Target, an anaerobic benzoate catabolism transcriptional regulator from Bacillota (possibly just one domain): MENNLDNSMILTLFGEQVKNFRTKQYLTQAELAEKSHLHRNSIVLIENGKQNPTLTLMYKLSFALNVKMKDLVDDL

Starting binder, a 113-residue nanobody: EVQLVESGGGVVQPGGSLRLSCVASRIISNFNFMAWYRQTPGNQRDWLATISGTGRLWYADSVKGRFTVSRDNAKNTVYLQMNSLRPEDTALYYCRDADDGYWGQGTLVTVSS

Co-folded model of the target and the binder:
Amino acid sequence: MENNLDNSMILTLFGEQVKNFRTKQYLTQAELAEKSHLHRNSIVLIENGKQNPTLTLMYKLSFALNVKMKDLVDDL
Amino acid sequence: EVQLVESGGGVVQPGGSLRLSCVASRIISNFNFMAWYRQTPGNQRDWLATISGTGRLWYADSVKGRFTVSRDNAKNTVYLQMNSLRPEDTALYYCRDADDGYWGQGTLVTVSS
Repeated sequence: MENNLDNSMILTLFGEQVKNFRTKQYLTQAELAEKSHLHRNSIVLIENGKQNPTLTLMYKLSFALNVKMKDLVDDL
Repeated sequence: EVQLVESGGGVVQPGGSLRLSCVASRIISNFNFMAWYRQTPGNQRDWLATISGTGRLWYADSVKGRFTVSRDNAKNTVYLQMNSLRPEDTALYYCRDADDGYWGQGTLVTVSS
């Protein structure tokens, strides 16, 4: 078995995971940006797989979404 | 103007099946990320399922194995196939676009013997 995900696909899958958690919590992108202390455009870029998140950015998102950091990367 | 219209609700007996549809009146620029919810009396709007732009699917534990989401992009339609329905599935069912926060008006499902 071989996992051949490329860098752009993993960013897309991560972004979908963030968007799903935001959706489950009934948050708009603007509300998530406010809770995570990020610009709304950063949320848009991350959710669309257009920005590679740093570890500290992932931490801010996990706190804002009330999940653990491991949950953000689960099933990638 | 973009509107989401749910349909396919009705009255069914326990163990029955229904298929709900969610149709966008115009192409939403990101109709790729749609979710289903339901609401019972007492203001409990529960997330049920999500279908992503890449076709990934997530389900709430309460419906996993009984409900299935699918999408027909040519028709701007997302479906919720509900099988093995139980009385506790009685609710107003909504679809939602995750990016724009639009809610439809909902379609009522009643499961009663």

The site centres on a helical stretch of the target, from L13 to K24, and the loop residue Y26. The binder's CDR2 gathers around target E16, its CDR3 reaches K19 and R22, and its framework lies against Y26. Numbering runs sequentially along each chain, without an antibody scheme.

Every structure and every verdict on binding here comes from calculation, not measurement. Each trial modifies the best design so far, called the incumbent, and is compared with it.

## Trial 1: F33D

Q: Binder F33, in CDR1, rests against target E16, K19 and N20. What does F33D do?

A: The substitution is predicted to be very damaging, and the complex cannot be modelled reliably. Aspartate probably gives up the ring's broad contact while bringing negative charge near E16.

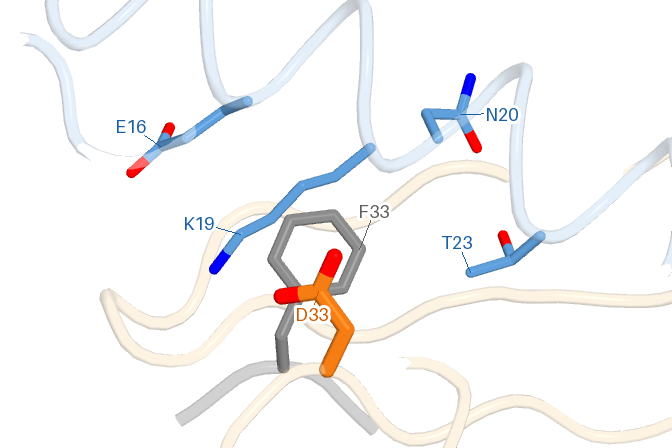
F33D near target E16, K19, N20 and T23, with the old side chain gray, the new one orange and target residues blue. Here and below, any dashes link polar atoms that lie close in one sampled model; the text counts only contacts that most of the models share.

## Trial 2: W58T

Q: In CDR2, binder W58 covers target E16 and N20 and hydrogen-bonds to Q17. How does W58T fare?

A: The calculation strongly disfavors it and finds no dependable binding arrangement. Threonine is likely too small to span the helix surface as tryptophan does.

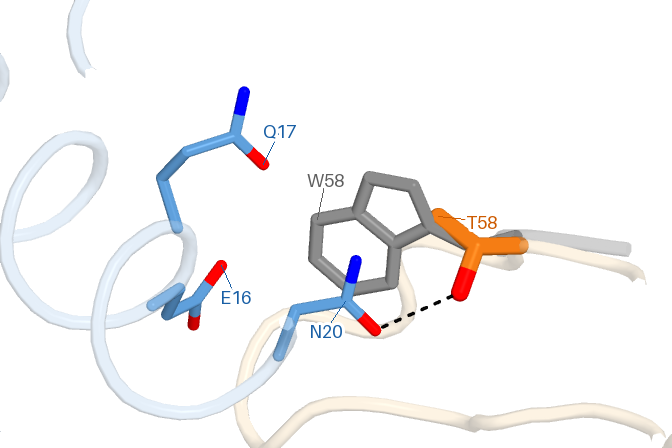
W58T with target E16, Q17 and N20.

## Trial 3: D99S

Q: Binder D99, in CDR3, forms salt bridges with target K19 and R22 but also sits near the like-charged E47. What follows from D99S?

A: It is predicted to destabilize the complex greatly, leaving the binder's position uncertain. The salt bridges seem to be worth more than any relief from repulsion.

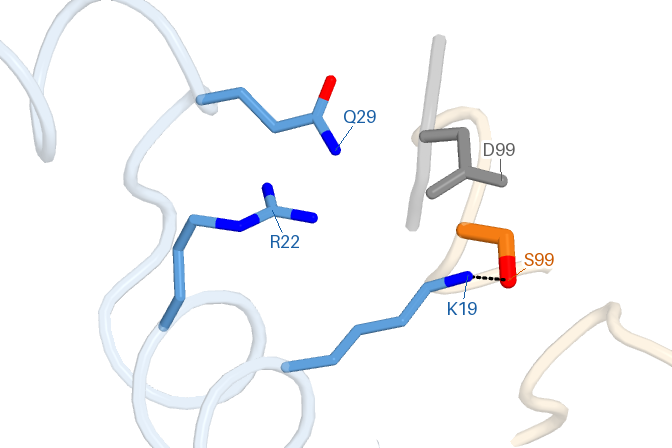
D99S with target K19, R22 and Q29.

## Trial 4: F33Q

Q: What happens when F33Q replaces the binder ring lying against target E16, K19 and N20 with an amide?

A: This is predicted to be highly advantageous, and the variant becomes the incumbent. Q33 keeps contact with K19 and hydrogen-bonds to the backbone of E16, while binder W58 gains close contact with target Q17. Glutamine plausibly suits this polar patch because it offers reach and hydrogen bonding without charge.

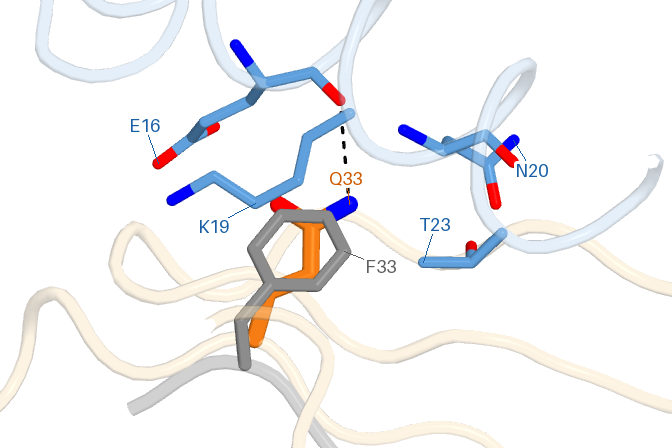
F33Q with target E16, K19, N20 and T23.

## Trial 5: R56T

Q: Binder R56, in CDR2, leans on target L13, hydrogen-bonds to its backbone and forms a salt bridge with E16. What is the effect of R56T?

A: A large destabilization is predicted, with no trustworthy model of the complex. Short, neutral threonine presumably can neither reach L13 nor balance the charge of E16.

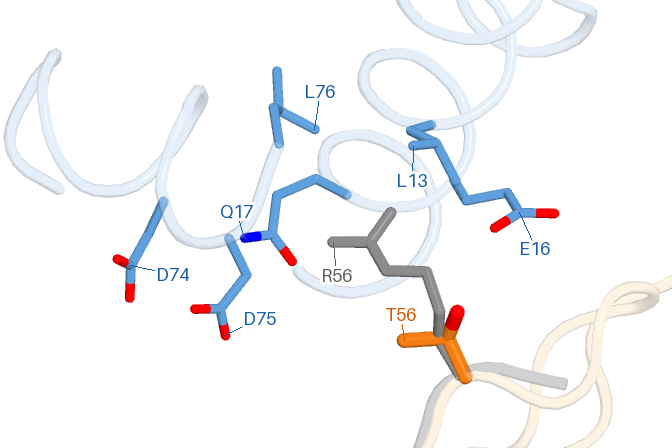
R56T laid onto the earlier design's pose, with target L13, E16, Q17 and D74 to L76.

## Trial 6: Q33E

Q: Binder Q33 hydrogen-bonds to the backbone of target E16 and contacts K19. How does Q33E, with nearly the same shape, compare?

A: It is heavily disfavored by the calculation. E33 touches K19 and N20 and is modelled with a hydrogen bond to the N20 backbone, but the bond to E16 is gone. Together with F33D, this suggests that an acid is unwelcome so near E16, despite the neighboring lysine.

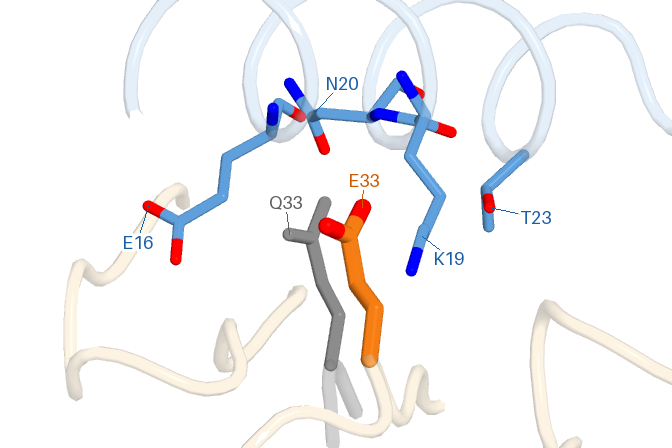
Q33E with target E16, K19, N20 and T23.

## Trial 7: T54N

Q: Binder T54, in CDR2, sits against target E16 and hydrogen-bonds to it through both side chain and backbone. What does T54N bring?

A: The prediction is that it does severe damage. N54 still touches and hydrogen-bonds to E16, but the backbone bond disappears. Threonine may hold the loop in a shape that lets both groups reach the glutamate.

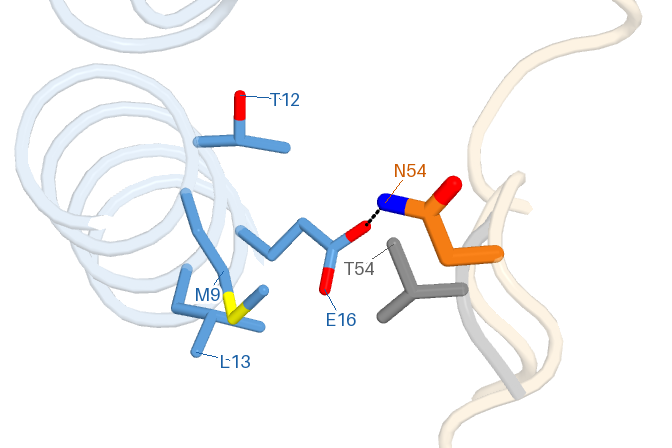
T54N with target M9, T12, L13 and E16.

## Trial 8: Q33Y + W58Y

Q: Binder Q33 meets target E16 and K19, while W58 spans E16, Q17 and N20. What comes of Q33Y + W58Y?

A: The pair is predicted to destabilize the complex sharply, and no convincing pose emerges. Tyrosine might crowd position 33 or cover too little at 58, but this trial cannot separate the two.

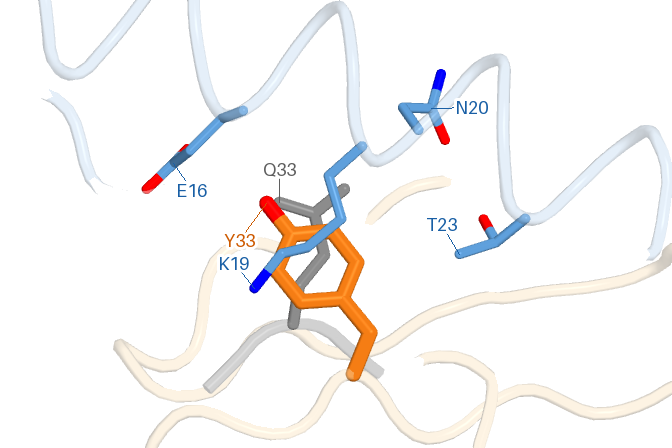
Q33Y, one of the two substitutions, with target E16, K19, N20 and T23.

## Trial 9: I28L + D100Y

Q: Neither binder I28, in CDR1, nor D100, in CDR3, makes lasting contact with the target. Does I28L + D100Y matter?

A: The calculation disfavors the pair, though less severely than the earlier setbacks. Neither new residue makes lasting contact either, so the contacts do not explain the result.

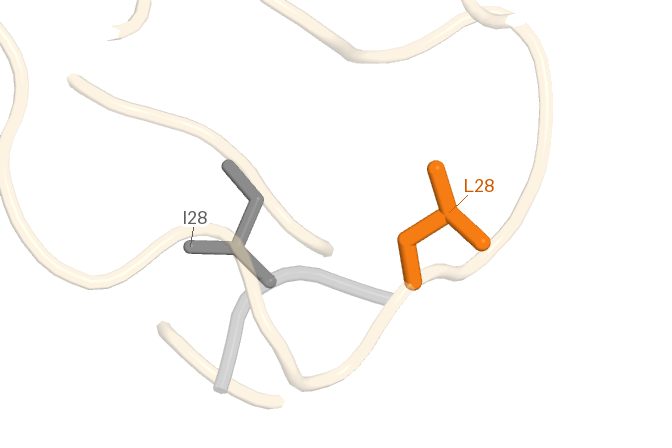
I28L, with the old binder laid onto the new pose and no target residue close enough to draw.

## Trial 10: Q33F + T50D

Q: Binder Q33 engages target K19 and the E16 backbone, and T50, in CDR2, touches and hydrogen-bonds to N20. Where does Q33F + T50D lead?

A: The combination is predicted to stabilize the complex, and it takes over as the incumbent. F33 again lies against E16, K19 and N20, and D50 hydrogen-bonds to both N20 and T23. Binder W58 leaves target Q17 to hydrogen-bond with N20, binder R56 picks up a bond to Q17, and binder A98 loses contact with target K19.

Because Q33F undoes the earlier substitution, this design differs from the start only by T50D, and it is predicted to be far better than the start. That isolates the benefit of aspartate when F33 is present, probably because a carboxylate can accept hydrogen bonds from both N20 and T23.

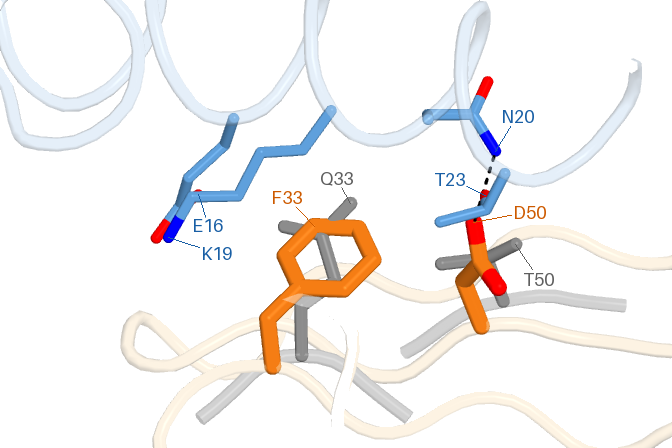
Q33F + T50D with target E16, K19, N20 and T23.

## Trial 11: W58H

Q: Binder W58 now rests on target E16 and N20 and hydrogen-bonds to N20. What does W58H do?

A: It is predicted to be very damaging, and the binder finds no reliable placement. Histidine keeps an aromatic ring and can donate a hydrogen bond, so tryptophan's larger surface appears to matter, as W58T also suggested.

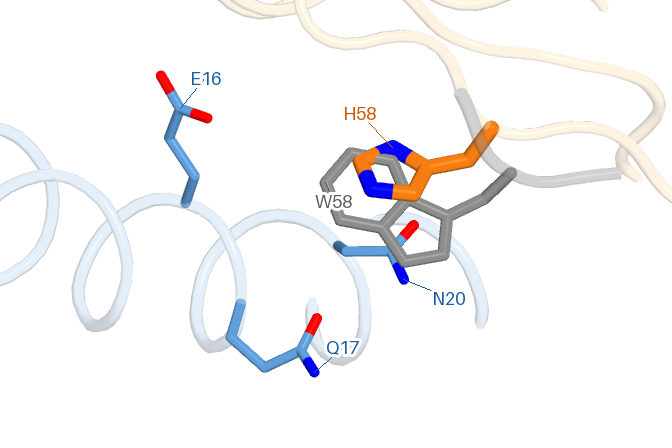
W58H with target E16, Q17 and N20.

## Trial 12: G53N + R56H

Q: In CDR2, binder G53 only grazes target E16, while R56 engages L13, E16 and Q17. How does G53N + R56H fare?

A: The calculation comes out strongly against the pair and yields no credible pose. Histidine lacks arginine's reach and dependable charge, and replacing glycine could strain the loop. Either or both may be responsible.

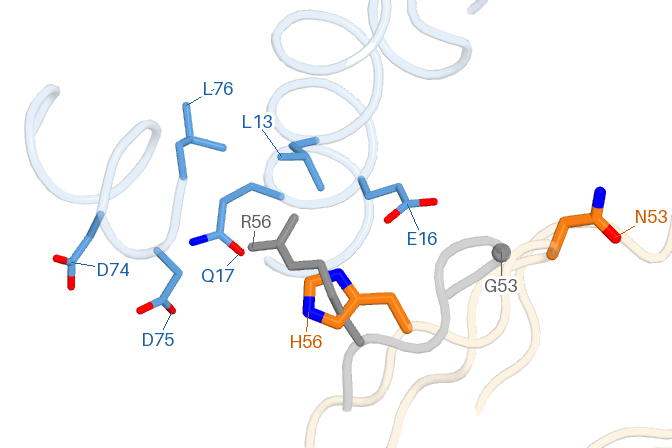
G53N + R56H with target L13, E16, Q17 and D74 to L76.

## Trial 13: R56Q

Q: Binder R56 hydrogen-bonds to target Q17 and the L13 backbone, lies along L13 and pairs with the charge of E16. What about R56Q?

A: A major loss of stability is predicted. Q56 merely brushes E16 and keeps none of those interactions. Along with R56T, this implies that polarity is not enough, and that the position needs length, positive charge or both.

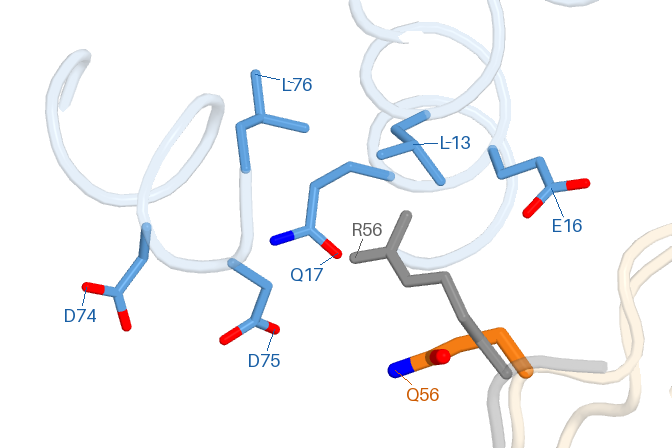
R56Q with target L13, E16, Q17 and D74 to L76.

## Trial 14: R96Y + D99K

Q: In CDR3, binder R96 has only glancing contact with target T28, and D99 holds a salt bridge with K19. What results from R96Y + D99K?

A: Together they are predicted to be highly damaging, with the binding arrangement unresolved. Lysine at 99 would face the like charge of K19, an explanation consistent with D99S, although R96Y may contribute too.

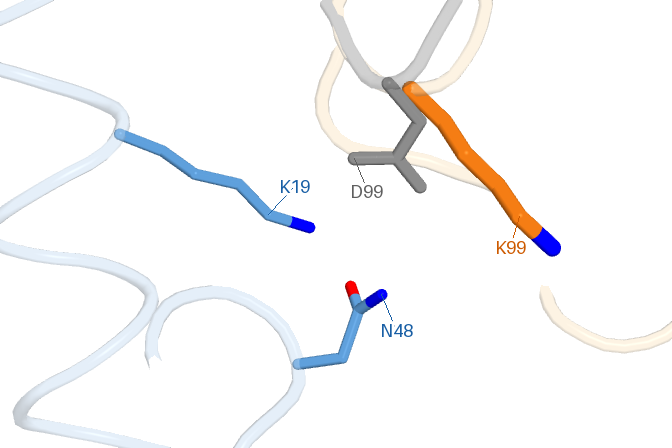
D99K laid onto the earlier design's pose, with target K19 and N48.

## Trial 15: S52Q + W58T

Q: Binder S52, in CDR2, touches and hydrogen-bonds to target E16, and W58 covers E16 and N20. What is the verdict on S52Q + W58T?

A: The variant is strongly disfavored by the calculation, which cannot place it with any certainty. W58T alone was very damaging in the starting design and may be enough to explain this, so the effect of S52Q stays unknown.

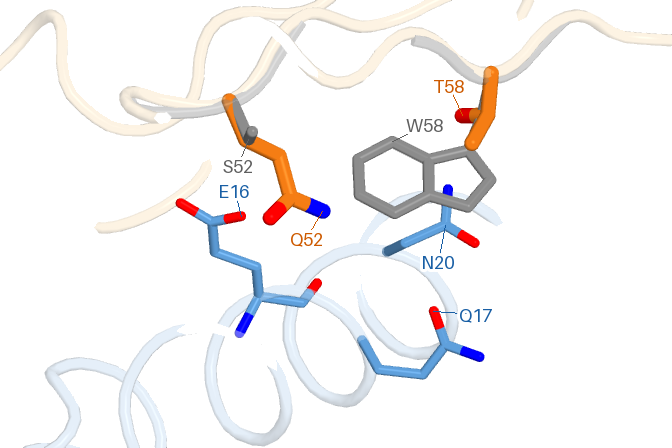
S52Q + W58T laid onto the earlier design's pose, with target E16, Q17 and N20.

## Trial 16: A98E

Q: Binder A98, in CDR3, hydrogen-bonds through its backbone to target R22, with K19 nearby. What does A98E do?

A: It is predicted to destabilize the complex severely, and no dependable pose remains. Although the neighboring charges look complementary, glutamate may be too bulky where the backbone approaches the target so closely.

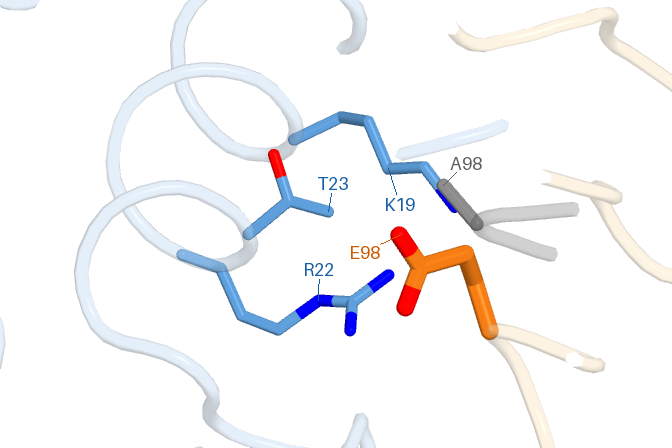
A98E with target K19, R22 and T23.

## What this target wants

The best design overall comes from trial 10 and carries T50D as its only net substitution. Its predicted binding is far better than that of the start, though the modelled interface is only moderately confident.

Final sequence: EVQLVESGGGVVQPGGSLRLSCVASRIISNFNFMAWYRQTPGNQRDWLADISGTGRLWYADSVKGRFTVSRDNAKNTVYLQMNSLRPEDTALYYCRDADDGYWGQGTLVTVSS

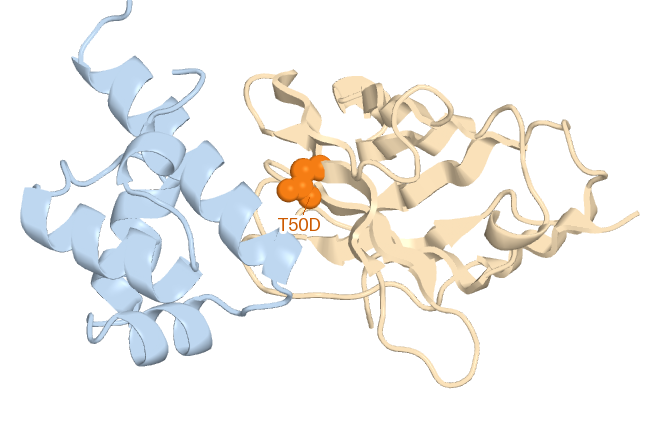
The whole final complex, with the target pale blue, the binder pale orange and the side chain that differs from the start as orange spheres.

The predictions favor a CDR2 built around target E16 and N20. It has small hydroxyl side chains at binder positions 52 and 54, a long, positive arginine at 56, a broad tryptophan at 58, and an aspartate at 50 to link target N20 and T23. Serine at 52 was never varied alone, so its case rests on its contacts.

At binder position 33, the predictions favor a neutral side chain that reaches target K19: glutamine alongside T50, or phenylalanine alongside D50. Glutamine with D50 remains untested. In CDR3, they favor a small residue at 98 and an acid at 99 facing K19. Binder framework residues Y37, R45 and W47 complete the modelled interface along target T23, K24 and Y26, but were never varied.

The calculations argue against acids at binder positions 33 and 98, asparagine at 54, shorter or neutral residues at 56, smaller ones at 58, and loss of the negative charge at 99.